A nanobody against the ferric uptake regulation protein of Acinetobacter

The surface this nanobody comes to cover is mostly helical, with smaller contributions from strands and a loop. It belongs to the Acinetobacter ferric uptake regulation protein, an iron-responsive regulator of gene expression. All structures and binding effects described here come from computation, and none is measured.

Target: MTQAQQRLKKAGLKVTQTRIAVLTLLENQTEIFTVKQVYQKLYKNFNKLSLATVYRVIKDLEAAGLIVQQQFYRGDARYSAVDVAESQVLQIKCVMEDHLNQAQFIDSLQDLLQTFNIHLLEIEFNTGNDPKLQTLGI

Starting nanobody: QVQLVESGGGLVQAGGSLRLSCAASRSDVVFLLIGWYRQAPGKQRELVADIEDDGDTRYADSVKGRFTIARDNAKNTAYLQMNSLKPEDTAVYYCNAFVEGGTLLDLWGQGTQVTVSS

Numbering runs sequentially along each chain and follows no antibody scheme. Each candidate is built from the running best and compared with it. The starting design holds that place first, though the model cannot position it reliably on the target.

What happens if the binder takes L32N in CDR1 and I51D in CDR2? Prediction: the candidate ranks worse. Both substitutions trade a hydrophobic side chain for a polar one, but with no dependable pose before or after, contacts cannot explain the decline. The starting design stays.

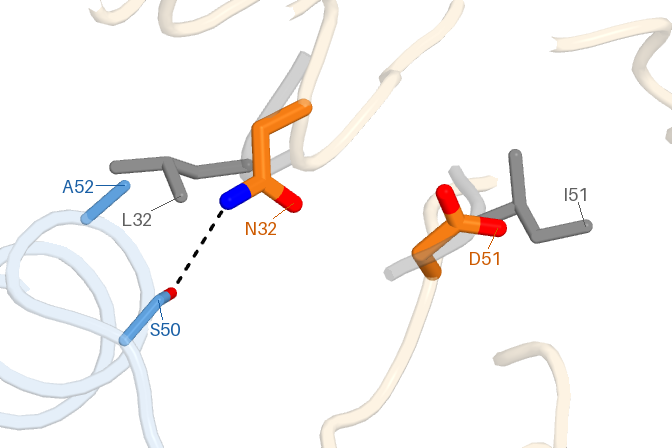
L32N and I51D near target S50 and A52, with the old binder laid onto the new pose, old side chains in gray, new ones in orange and target residues in blue. The close-ups each come from a single predicted structure, whose polar contacts are dashed; the description keeps to bonds found in a majority of the models.

How does the binder fare with L32V in CDR1 and E52D in CDR2? Prediction: the pair stabilizes the complex, and a defined pose emerges. Binder V32 rests against target L51 and A52, while binder D52 lies against target A52 and R56, forming a salt bridge with the arginine. The shorter side chains may let the loops settle onto the helix, though neither can be credited alone. Both are carried forward.

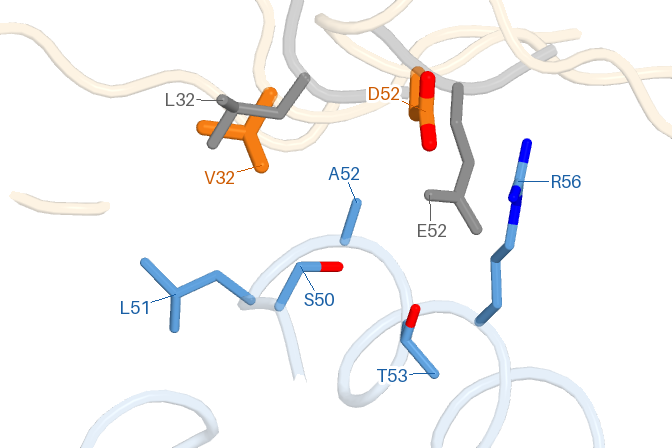
E52D and L32V beside target L51, A52 and R56.

What about D50S and R58P in CDR2, together with N96T in CDR3? Prediction: this candidate ranks far worse and has no trustworthy pose. Beforehand, binder D50 forms a salt bridge with target R56, binder R58 forms one with target D60, and binder N96 hydrogen-bonds to target Y55. Serine and proline cannot supply those charges, a plausible cause, but the individual effects are unknown. All three are dropped.

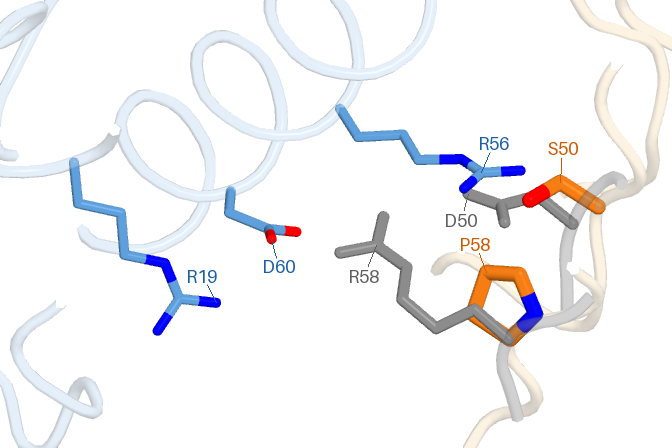
R58P and D50S with target R19, R56 and D60.

Does D52T, in CDR2, make a difference? Prediction: the ranking is about level. Threonine keeps the contact with target A52 but gives up the aspartate's packing and salt bridge with target R56. Elsewhere, binder E100 gains a salt bridge with target K36, while binder V32 leaves target L51 and binder D106 loses a hydrogen bond to target Y79. Either the changes offset each other or this particular bridge is dispensable. D52 stays.

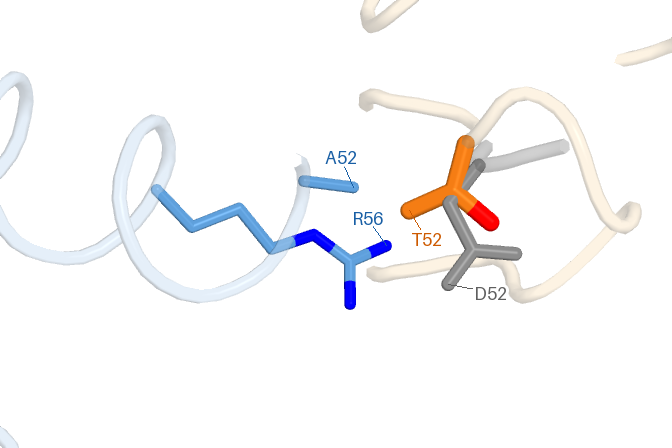
D52T next to target A52 and R56.

What follows from L33V in CDR1? Prediction: the substitution stabilizes the complex. Leucine lies against target Y55 and R56, and valine keeps both while adding target A52, although binder V32 slips off target L51. The more compact side chain probably fits closer to the helix. This becomes the running best.

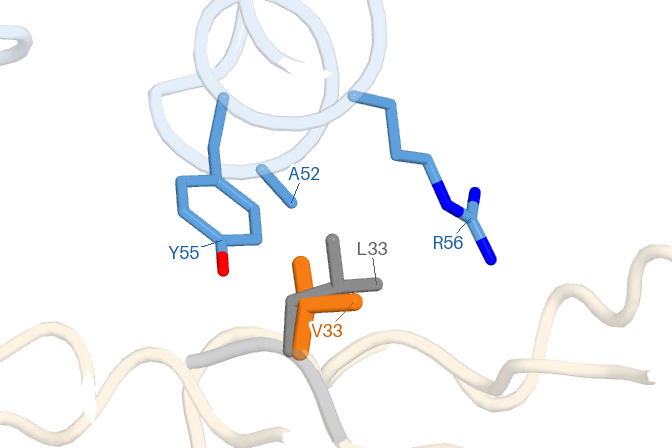
L33V against target A52, Y55 and R56.

How does CDR3 respond to F98G with D106Y? Prediction: the complex is greatly destabilized, and its pose becomes uncertain. Binder F98 had covered target V35, L51 and Y55. Binder D106 had packed against and hydrogen-bonded to target Y55, with a salt bridge to target K59. Removing a ring and replacing an acid with a bulky neutral group could each be costly, and this candidate cannot separate them. It is set aside.

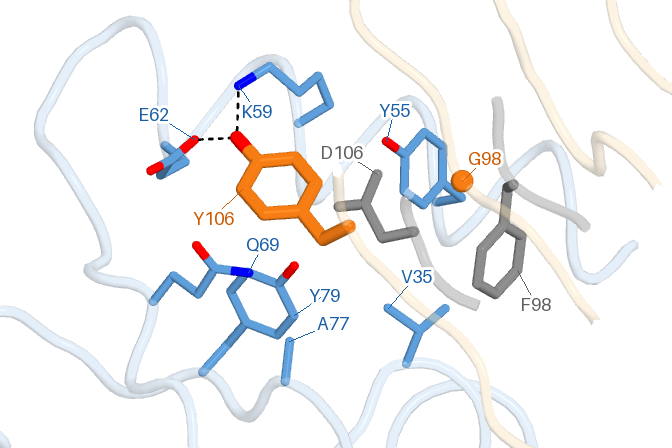
D106Y and F98G among target residues including V35, Y55 and K59.

Suppose the binder takes F31V in CDR1, with E100L and T103D in CDR3? Prediction: it ranks worse. None of the original residues has a lasting target contact, and the new valine and leucine find none. Binder D103, however, sits near target D76, where like charges may repel, and binder V33 loses its contact with target R56. The running best is unchanged.

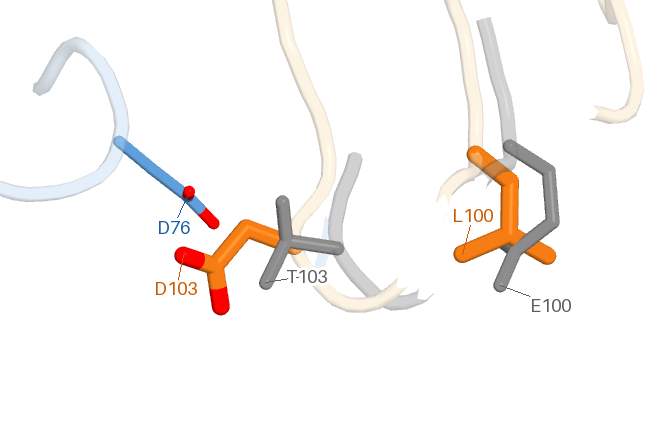
T103D and E100L, with target D76.

What comes of V33L in CDR1 with D56N in CDR2? Prediction: a large destabilization. Binder L33 still meets target Y55 and R56, but no longer A52. Binder N56 keeps the backbone hydrogen bond to target R56 but, being neutral, loses the salt bridge. Leucine has already ranked below valine here, so the lost charge need not account for the whole drop. Neither is kept.

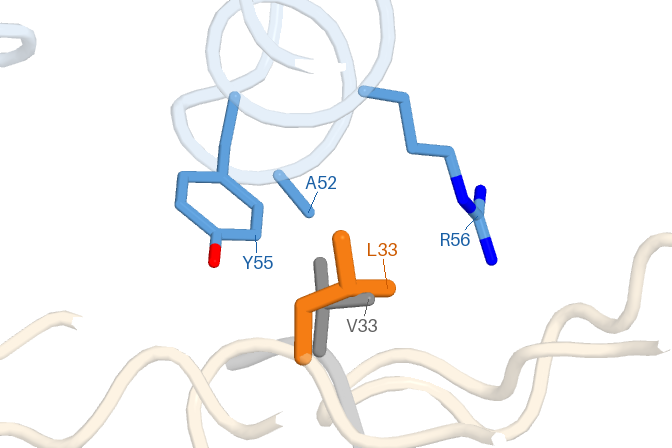
V33L beside target A52, Y55 and R56.

And D50Y with D56S, both in CDR2? Prediction: the candidate ranks far worse, and the model can no longer place it with confidence. Both binder aspartates had formed salt bridges with target R56, and neither replacement is charged. This suggests that the arginine needs acidic partners, although tyrosine's bulk may also interfere. The aspartates stay.

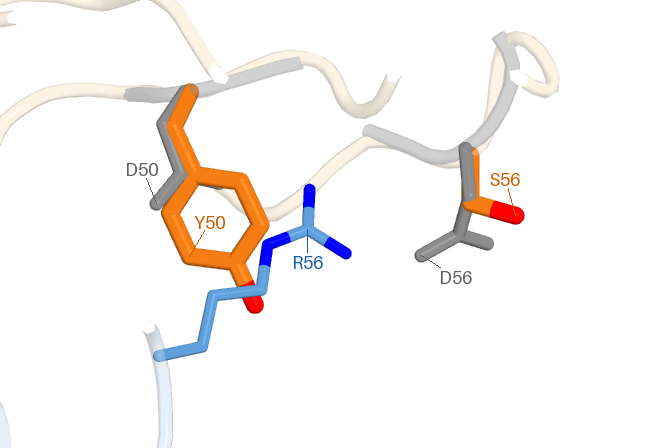
D50Y and D56S around target R56, with the variant laid onto the earlier design's pose.

What is the effect of T57I in CDR2 and L104V in CDR3? Prediction: the ranking hardly moves. Binder position 57 only grazes target R56 with either side chain. Binder L104 had leaned on target K36 and L51, whereas valine just brushes target D76, so that packing seems to count for little at this stage. The pair is not adopted.

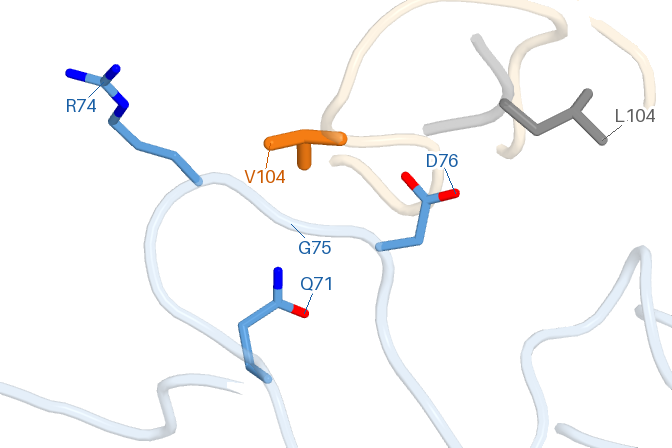
L104V near target Q71, R74, G75 and D76, with the old binder laid onto the new pose.

Does V30R, in CDR1, matter? Prediction: the complex is about as stable as before. Neither valine nor arginine makes a persistent contact with the target, which probably explains why so different a side chain is tolerated. The running best stands.

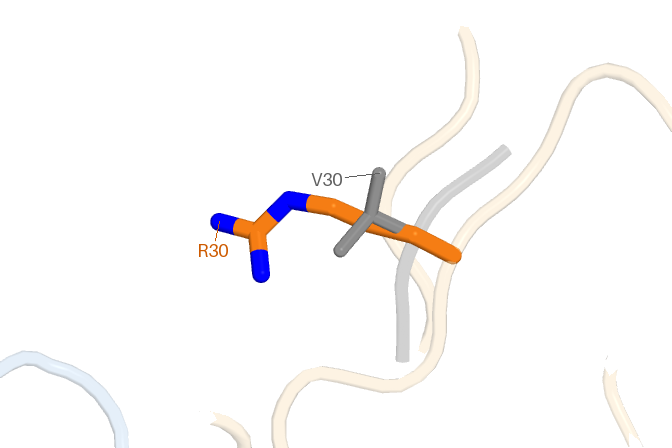
V30R, with no target residue close enough to be drawn.

What happens when F98G and E100L are combined in CDR3? Prediction: the candidate ranks better. Binder position 98 gives up its ring's packing on target V35, L51 and Y55, and the glycine makes a backbone hydrogen bond to Y55. Binder L100 only skims target K36. Around them, binder A97 gains a backbone hydrogen bond to target Y55, binder T103 reaches target D76, and binder L104 settles on target V35.

Removing the ring may let the loop lie closer, though the two substitutions share the credit. In hindsight, D106Y looks the likelier cause of the earlier loss alongside F98G. G98 and L100 are carried forward.

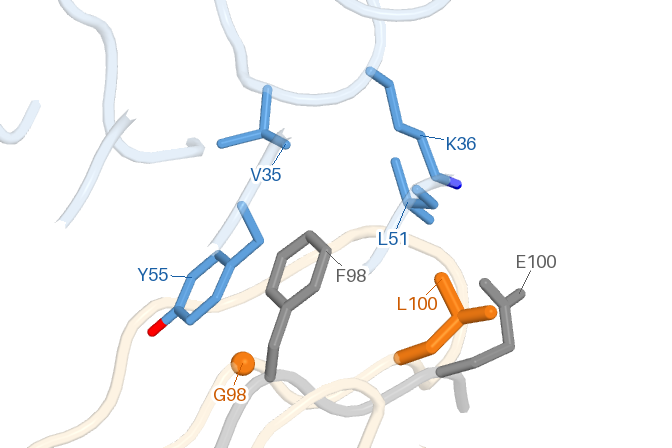
F98G and E100L with target V35, K36, L51 and Y55.

Where do V32I in CDR1 and R58Q in CDR2 lead? Prediction: they destabilize the complex. Binder I32 keeps target L51 but exchanges A52 for Y55. Binder Q58 escapes the arginine's closeness to the positive target residues R19 and R56, yet loses the salt bridge with target D60 and most of its contact with R56. Those losses may outweigh the relief, though isoleucine could also contribute. Both are discarded.

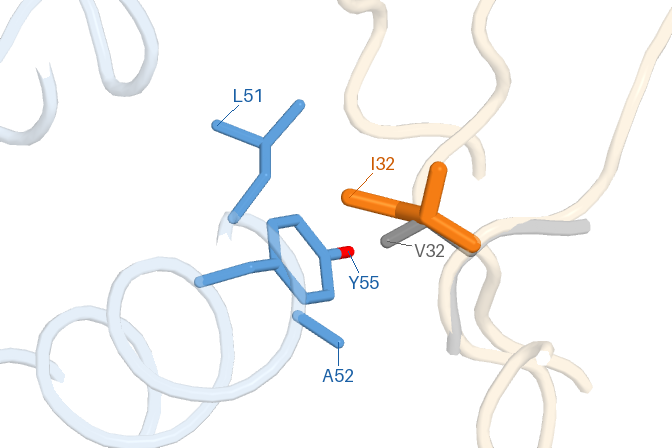
V32I against target L51, A52 and Y55.

What about V30R and V32L in CDR1, with G101D in CDR3? Prediction: this combination ranks better. Binder L32 keeps valine's contacts with target L51 and A52 and extends to Y55. Binder R30 and D101, like their predecessors, have no stable target contact, but binder G102 gains a backbone hydrogen bond to target K36. Since V30R alone changed little, fuller packing at 32 or a shift in CDR3 is the likelier explanation. All three are carried forward.

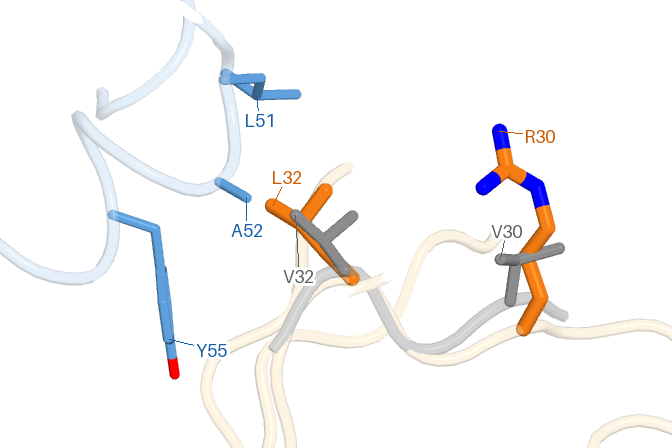
V32L and V30R, with target L51, A52 and Y55.

How does R58K, in CDR2, compare? Prediction: it ranks worse. Lysine keeps the salt bridge with target D60 and stays near the like charge of target R19, but no longer lies against target R56. Positive charge alone seems insufficient, and arginine's broad, flat end may supply useful packing. Binder R58 stays.

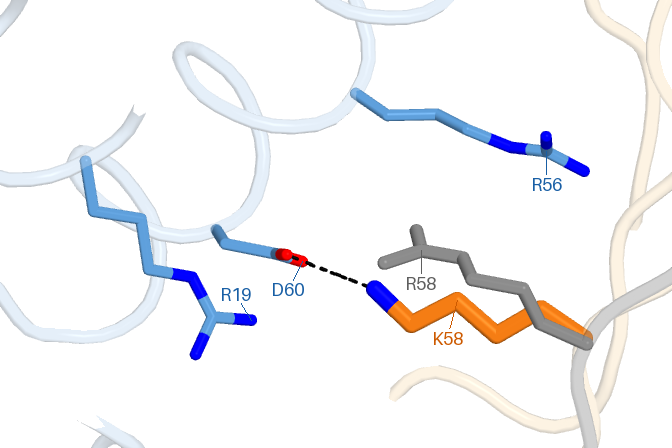
R58K among target R19, R56 and D60.

What does L32M do in CDR1? Prediction: it destabilizes the complex. Methionine touches target L51, A52 and Y55 just as leucine does, so the contacts do not explain the result. Its greater flexibility may carry a cost. Leucine is retained.

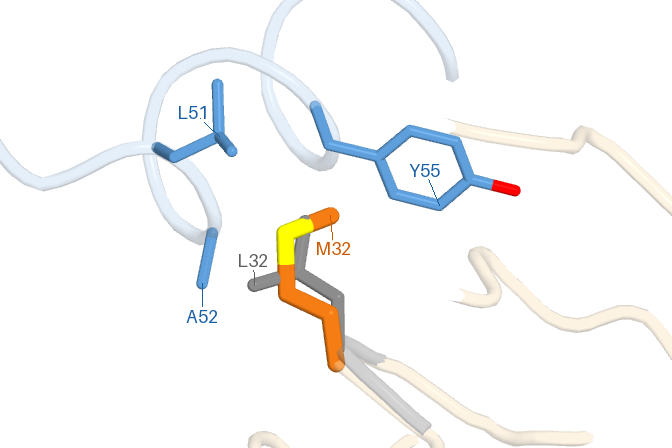
L32M against target L51, A52 and Y55.

And L32Y at the same position? Prediction: the candidate ranks far worse. Tyrosine holds on to target L51 but loses A52 and Y55, and the backbone hydrogen bond from binder G102 to target K36 disappears. The ring is probably too large for this spot and disturbs the neighbouring CDR3. Leucine again stays.

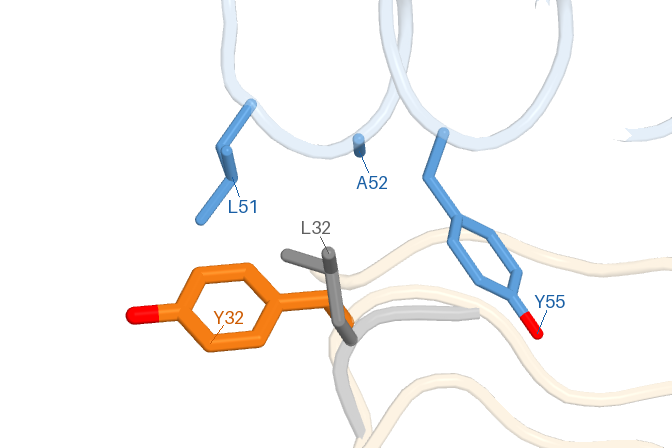
L32Y with target L51, A52 and Y55.

The best design overall is therefore the running best completed by V30R, V32L and G101D. It ranks far better than the start and has a confidently predicted interface. Its net substitutions are V30R, L33V, E52D, F98G, E100L and G101D, with position 32 back at its original leucine.

Final nanobody: QVQLVESGGGLVQAGGSLRLSCAASRSDVRFLVIGWYRQAPGKQRELVADIDDDGDTRYADSVKGRFTIARDNAKNTAYLQMNSLKPEDTAVYYCNAGVLDGTLLDLWGQGTQVTVSS

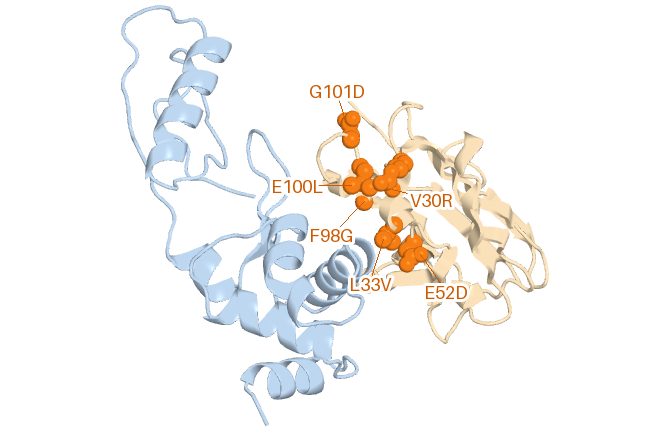
The whole final complex, with the target in pale blue, the binder in pale orange and the side chains that differ from the start as orange spheres.

So what does this target want from a binder? The predictions favor moderately sized aliphatic side chains over target L51, A52 and Y55, with leucine at binder 32 and valine at binder 33. They favor acids around target R56 at binder 50, 52 and 56. D52 can give way to threonine with little change, and D50 and D56 are tested only alongside other substitutions. At binder 58 they favor arginine, which both bridges to target D60 and lies against target R56.

In CDR3, they favor glycine at 98 together with leucine at 100, in a loop whose backbone hydrogen-bonds to target Y55, K36 and D76 while binder L104 covers target V35. They also favor keeping binder D106, which pairs with target K59 and hydrogen-bonds to target Y55 and Q69. Binder position 30 appears permissive. The predictions disfavor methionine and especially tyrosine at binder 32, and lysine at 58. With less certainty, they argue against removing the acids at 50, 56 or 106, or placing an acid at 103 beside target D76.